Designing a minibinder against an LCCL domain from Rhodothermales

The surface this binder covers is made mostly of loops, where tryptophan and tyrosine rings lie among charged and polar side chains. It belongs to an LCCL domain-containing protein from Rhodothermales, and an 80-residue minibinder meets it with one strand and one helix. Every structure and binding effect here comes from computation, not measurement.

Target sequence: MRRLSCALLLLASVAGCSSSDQAAPAVEVAQTVDATWSTDARVGREAMGRYAFVCSPNPPESDRGAIVWGSGPYTDDSSVCRAGVHAGAITYASGGRVVIEMRPGQEQYVGSVRNGVETEDYGSWGGSFAVVR

Starting binder: MSSEKIDMKIYEIERIDDDTVSVKVRATKIDDDGIATLDFEGIFKNGRLRFDILSSKGADNDIQRIFYKLFKEIIKLIFQ

Each mutant is made from, and compared with, the best design so far, which we call the baseline.

We begin on the binder's strand, with phenylalanine in place of Arg50. This mutant is predicted to bind far worse. The arginine only grazes the target's Gln108 and Asp121, yet without it the model cannot place the binder reliably. Such light contacts do not explain the result, and the starting design stays as the baseline.

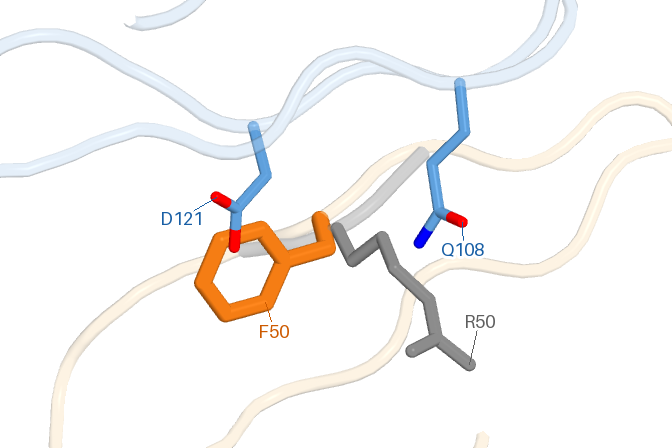
Phenylalanine in place of Arg50, laid onto the starting pose near the target's Gln108 and Asp121, with the old side chain gray, the new one orange and target residues blue. Only one of the repeated predictions is pictured each time, with dashes for its possible hydrogen bonds; the discussion ignores those that don't recur across predictions.

Next come three mutations together: lysine in place of Glu14, methionine in place of Phe51 and phenylalanine in place of Lys69. The mutant is predicted to bind more tightly. Position 14 has no lasting contact either way. Met51, like the ring before it, rests on the target's Tyr122 and shares a backbone hydrogen bond with Gly123. On the helix, Phe69 keeps the lysine's contact with the target's Ile67 and adds Trp69, plausibly a good hydrophobic match. The binder's Arg50 now leans on Tyr122, while its Arg48 trades a salt bridge to Asp121 for simple packing. No single mutation can take the credit, and all three enter the baseline.

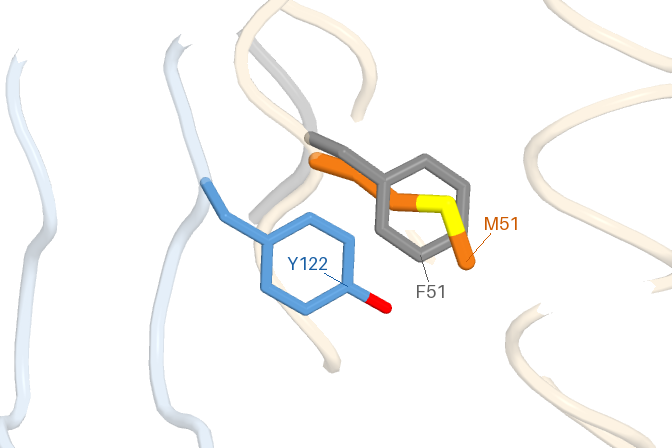
Methionine in place of Phe51, with the target's Tyr122.

With lysine in place of Arg65 on the helix, the binder is predicted to bind much more weakly. Arg65 lies against the target's Trp69 and Trp125, hydrogen bonds to Thr75 and forms a salt bridge with Asp77. Lysine keeps the charge but yields no dependable pose. It probably cannot imitate arginine's flat guanidinium group, which can rest on aromatic rings while donating hydrogen bonds in several directions.

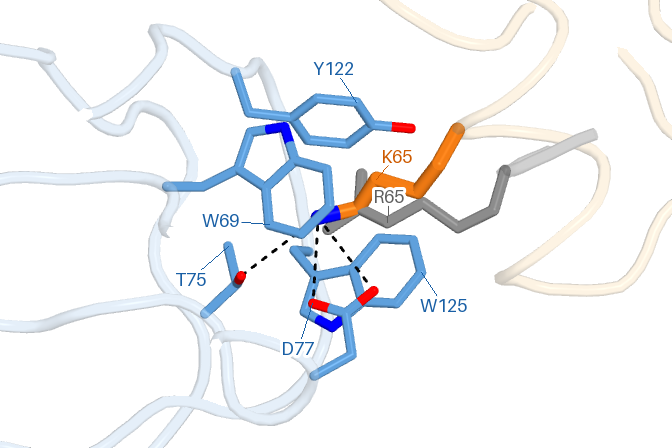
Lysine in place of Arg65, among the target's Trp69, Thr75, Asp77, Tyr122 and Trp125.

Methionine in place of Arg65 is also predicted to bind far worse. Its long, greasy chain could in principle lie along the target's tryptophans, but it has no charge for Asp77 and no hydrogen to donate to Thr75. The binder's placement becomes uncertain, suggesting that packing alone is not enough here.

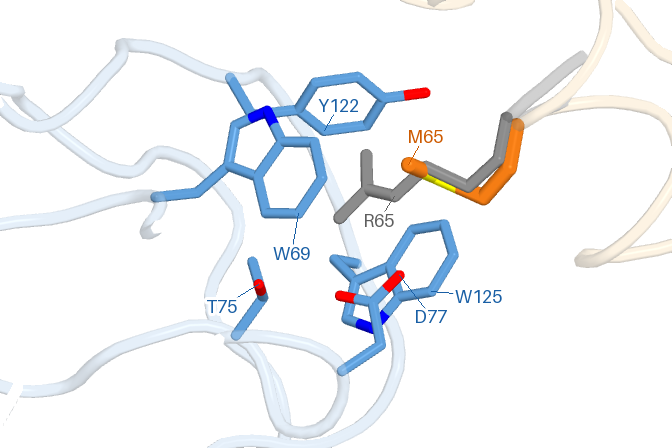
Methionine in place of Arg65, laid onto the baseline pose by the target's Trp69, Thr75, Asp77, Tyr122 and Trp125.

Back on the strand, a mutant with histidine in place of Arg48 is predicted to bind much more weakly. Arg48 packs against the target's Gly111 and Asp121, pairs with Glu118 and hydrogen bonds to the backbone of Thr119. Histidine is shorter and mostly uncharged, likely a poor substitute on this acidic stretch, and no convincing complex emerges.

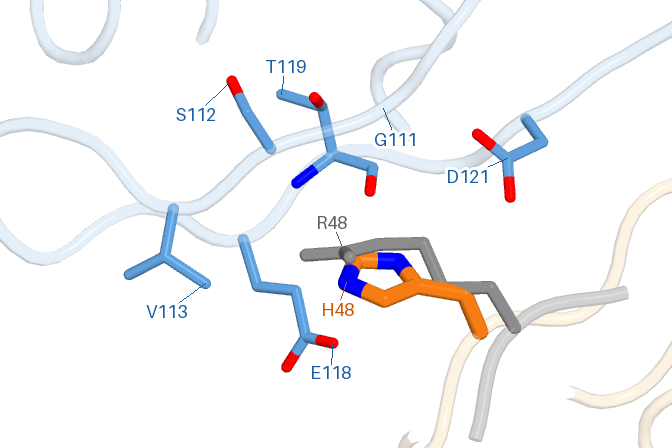
Histidine in place of Arg48, with the target's Gly111, Ser112, Val113, Glu118, Thr119 and Asp121.

Putting tyrosine in place of Asn61 gives a mutant predicted to bind far worse. The small asparagine sits on the helix against the target's Trp125. An aromatic ring might seem a natural partner for tryptophan, but the model finds no settled arrangement, perhaps because the ring is too bulky for this spot.

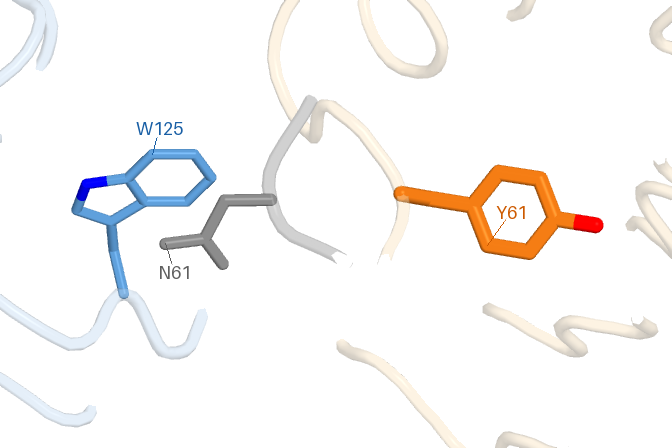
Tyrosine in place of Asn61, laid onto the baseline pose beside the target's Trp125.

Glutamine in place of Arg48 is predicted to bind much more weakly. Glutamine can donate hydrogen bonds, but it is shorter than arginine and cannot form the salt bridge with the target's Glu118. As with histidine, the pose is unreliable, which points to a need for reach, positive charge or both.

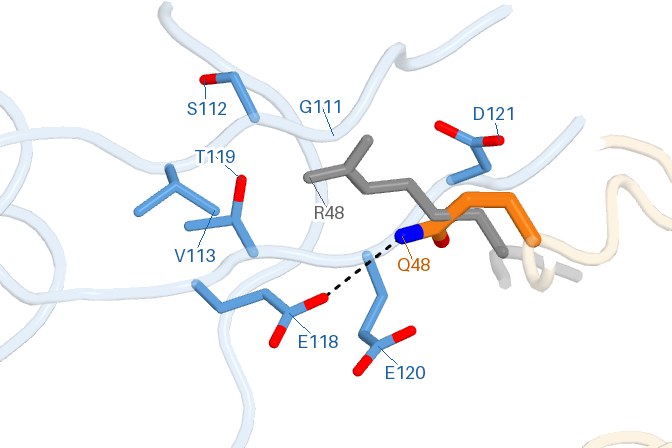
Glutamine in place of Arg48, with the target's Gly111, Ser112, Val113, Glu118, Thr119, Glu120 and Asp121.

With glutamate in place of Asn61, the binder is predicted to bind far more tightly. Glu61 still packs against the target's Trp125 and now forms salt bridges with Arg42 and Arg45, on a target helix. The binder's neighboring Asp62 also pairs with Arg42. The gain probably comes from bringing negative charge to a basic patch that neither asparagine nor tyrosine could complement. This mutant becomes the baseline.

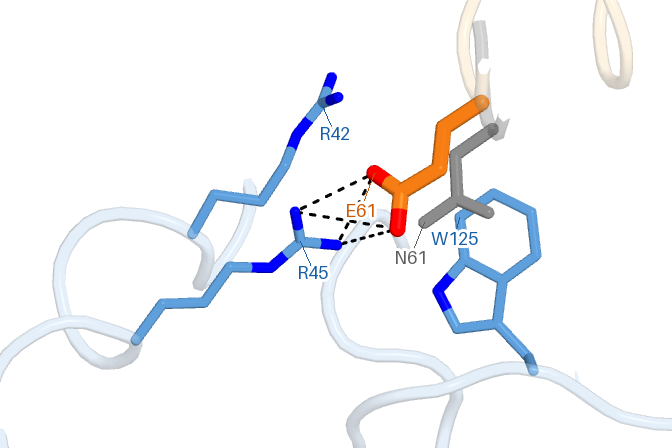
Glutamate in place of Asn61, with the target's Arg42, Arg45 and Trp125.

Phenylalanine in place of Arg50 now returns on the updated baseline, and the mutant is predicted to bind better. Here the arginine lies along the target's Asp121, Tyr122 and Gly123. The ring keeps Asp121 and Tyr122, leaves Gly123 and reaches Gln108 and Val110. New hydrogen bonds to the target's backbone appear around it: the binder's Arg48 to Gly111, Asp52 to Ser124, and Tyr68 to Asp121, replacing its bond to Trp69.

Phe50 is carried forward. The same mutation was strongly unfavorable in the starting design, so its effect depends on the rest of the binder. Perhaps the ring helps only once other contacts hold the strand in position.

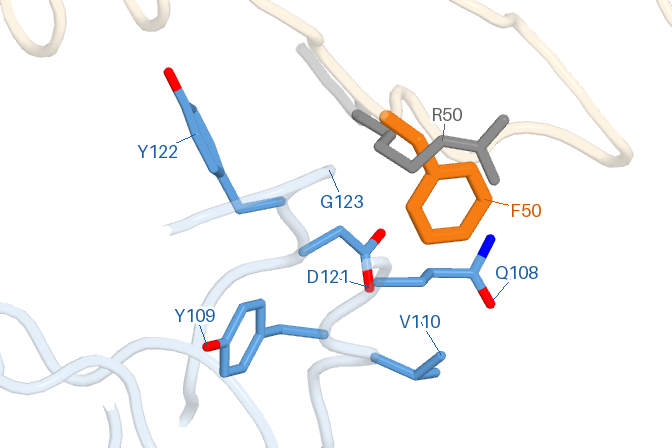
Phenylalanine in place of Arg50, with the target's Gln108, Tyr109, Val110, Asp121, Tyr122 and Gly123.

Another mutant combines alanine in place of Met51, glutamate in place of Arg65 and tyrosine in place of Phe69. It is predicted to bind far worse, with no trustworthy pose. Alanine offers the target's Tyr122 little to pack against, glutamate brings a like charge toward Asp77, and tyrosine adds a hydroxyl to the ring that lay on Ile67, Trp69 and Glu120. The charge reversal is a likely culprit, given the earlier results at position 65, but the effects cannot be separated.

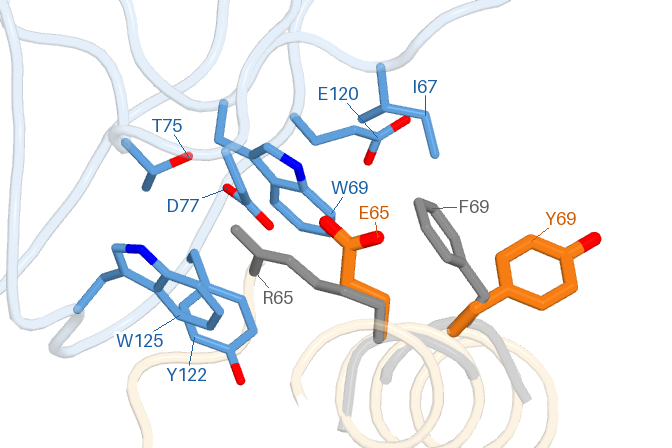
Glutamate in place of Arg65 and tyrosine in place of Phe69, laid onto the baseline pose by the target's Ile67, Trp69, Thr75, Asp77, Glu120, Tyr122 and Trp125.

Isoleucine in place of Phe50 is predicted to bind much more weakly. The side chain remains hydrophobic, yet the complex is no longer well defined. A compact, branched residue presumably cannot span the target's Gln108, Val110, Asp121 and Tyr122 as the flat ring does.

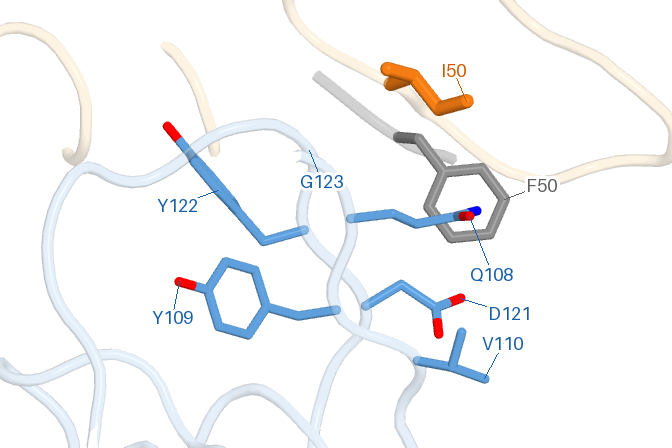
Isoleucine in place of Phe50, with the target's Gln108, Tyr109, Val110, Asp121, Tyr122 and Gly123.

With glutamine in place of Phe50, tyrosine in place of Met51 and lysine in place of Glu61, the binder is predicted to bind far worse. Position 50 loses its ring, position 51 gains bulk beside the target's Tyr122, and position 61 turns positive where it faced Arg42 and Arg45. Repulsion from those arginines is plausible, though any of the mutations could contribute to the loss of a clear pose.

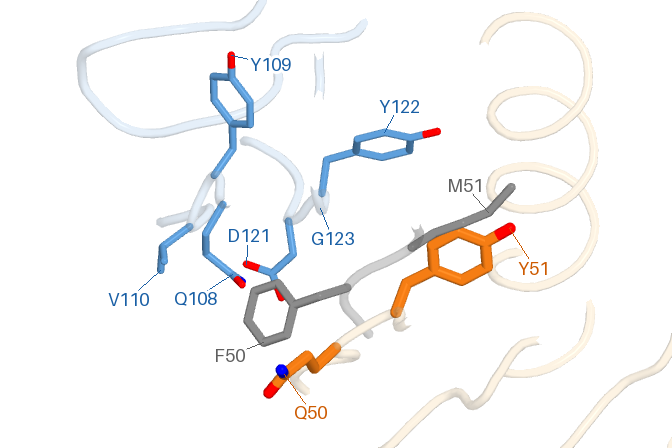
Glutamine in place of Phe50 and tyrosine in place of Met51, with the target's Gln108, Tyr109, Val110, Asp121, Tyr122 and Gly123.

A mutant with lysine in place of Asp52, further along the strand, is predicted to bind more weakly. Aspartate accepts a hydrogen bond from the backbone of the target's Ser124, a job lysine's side chain cannot do, and Lys52 finds no stable partner. The binder's Met51 picks up a backbone hydrogen bond with Ser124, but its Phe50 slips off Tyr122. The exchange appears to be a net loss.

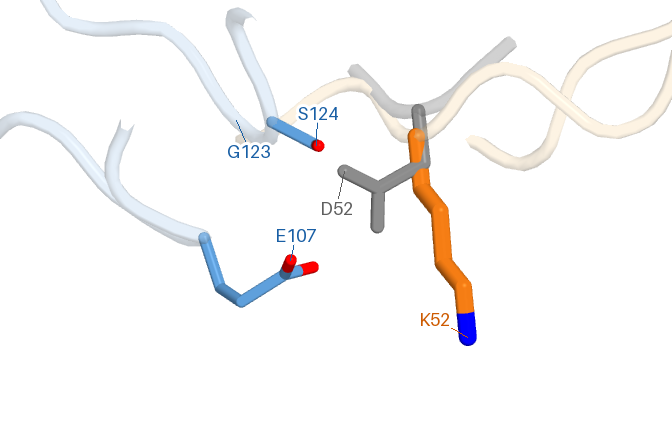
Lysine in place of Asp52, with the target's Glu107, Gly123 and Ser124.

Tyrosine in place of Arg65 is predicted to bind much more weakly, and the model cannot settle on a complex. Tyrosine offers a flat face and a hydrogen bond donor, but no charge for the target's Asp77. Together with the lysine and methionine results, this suggests that the site wants arginine's shape and charge at once.

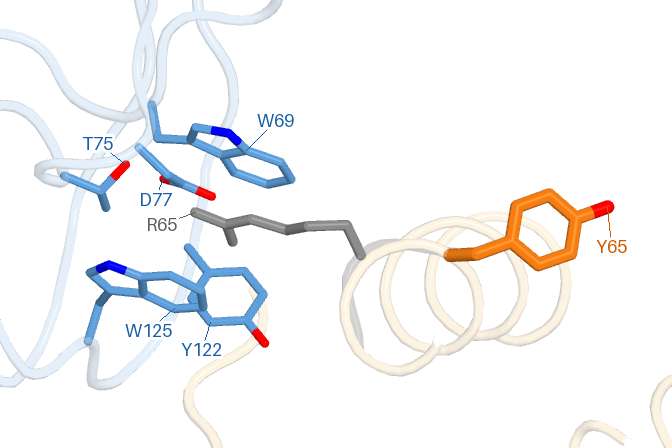
Tyrosine in place of Arg65, laid onto the baseline pose by the target's Trp69, Thr75, Asp77, Tyr122 and Trp125.

One helical turn along, tryptophan in place of Tyr68 gives a mutant predicted to bind far worse. Tyr68 packs against the target's Trp69 and Tyr122 and hydrogen bonds to the backbone of Asp121. Tryptophan is wider and lacks the hydroxyl, so crowding or the missing bond may be why its pose is in doubt.

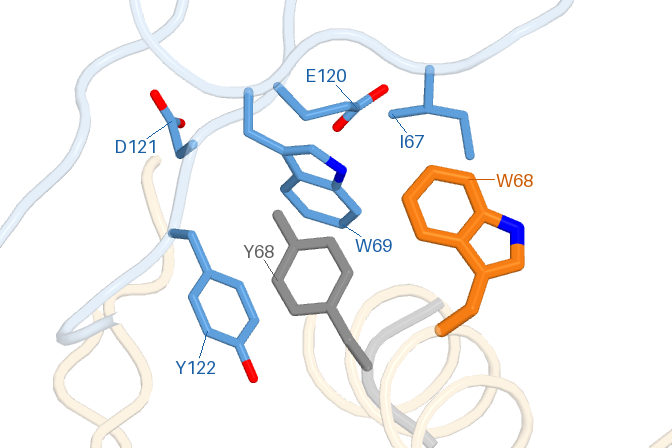
Tryptophan in place of Tyr68, laid onto the baseline pose by the target's Ile67, Trp69, Glu120, Asp121 and Tyr122.

Asparagine in place of Asp19, histidine in place of Arg48 and proline in place of Arg65 are tried together. The mutant is predicted to bind far worse and has no credible pose. Asp19 sits in a binder loop without regular target contact. Arg48, by now salt bridged to the target's Asp121, has already proved sensitive to histidine, while proline removes the partner of Asp77 and may distort the helix. Losing both arginines could explain the result, leaving the effect of Asn19 unknown.

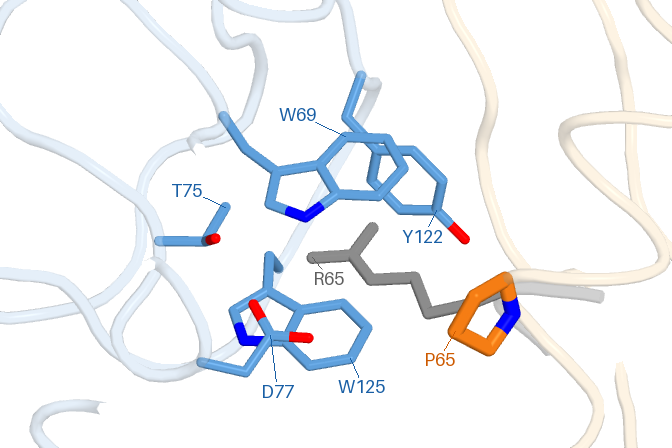
Proline in place of Arg65, laid onto the baseline pose by the target's Trp69, Thr75, Asp77, Tyr122 and Trp125.

With methionine in place of Phe69, the binder is predicted to bind much more weakly. The phenylalanine covers the target's Ile67, Trp69 and Glu120, whereas methionine touches only Trp69. A slender, flexible chain seems unable to cover this patch as a broad ring does.

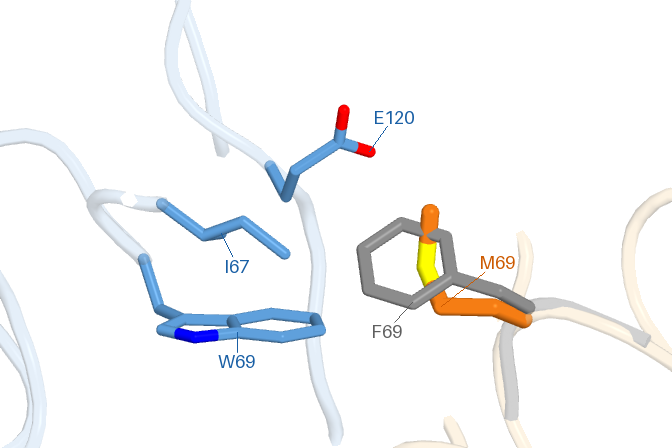
Methionine in place of Phe69, with the target's Ile67, Trp69 and Glu120.

Alanine in place of Phe69 is likewise predicted to bind far worse. Its methyl group keeps no consistent contact with the target, and the binder's Tyr68 also loses its packing against the target's Trp69. The ring at position 69 may therefore support its neighbor as well as making its own contacts.

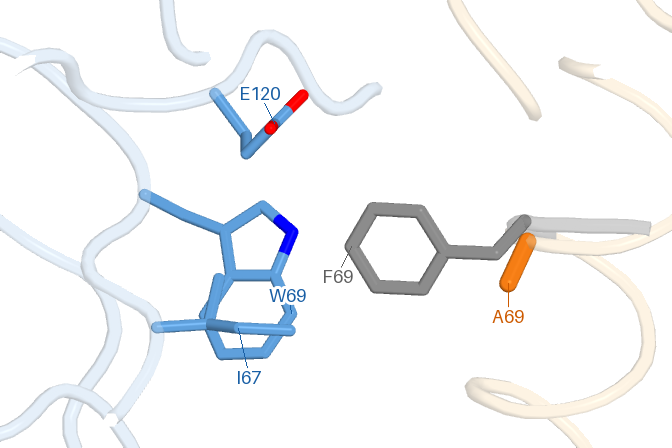
Alanine in place of Phe69, with the target's Ile67, Trp69 and Glu120.

The best design overall is the baseline carrying Lys14, Phe50, Met51, Glu61 and Phe69. Its interface is modelled with confidence, and it is predicted to bind far better than the starting design.

Final binder: MSSEKIDMKIYEIKRIDDDTVSVKVRATKIDDDGIATLDFEGIFKNGRLFMDILSSKGADEDIQRIFYFLFKEIIKLIFQ

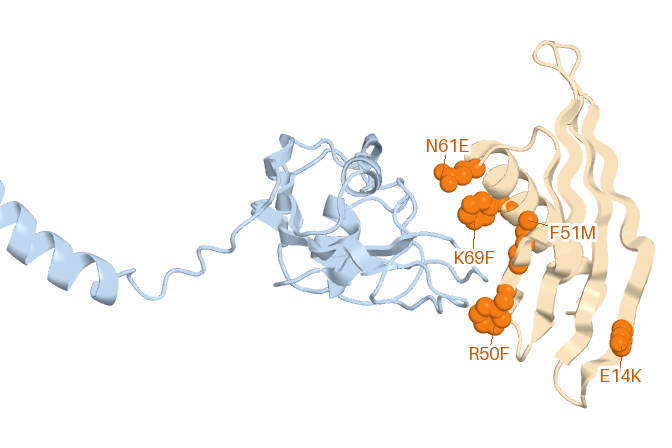
The whole final complex, with the target pale blue, the binder pale orange and the side chains that differ from the start as orange spheres.

On the binder's strand, the predictions favor arginine at 48 for the target's Gly111 and Asp121, and a hydrogen bond acceptor such as aspartate at 52 for Ser124. Phenylalanine at 50, spread between the target's Val110 and Tyr122, is favored once the other retained mutations are present. Methionine at 51 packs on that tyrosine and pairs backbones with Gly123, though it is never tested alone.

On the helix, they favor glutamate at 61 for the target's Arg42 and Arg45, and arginine at 65 for Asp77, Thr75 and the tryptophans. They also favor tyrosine at 68 and phenylalanine at 69, both against the target's Trp69. The binder's Lys72 pairs with Glu120, but no mutant probes it. The predictions argue against replacing the arginine at 48 or 65, against tyrosine at 61, tryptophan at 68 or lysine at 52, and against trading the ring at 50 or 69 for a smaller hydrophobic side chain.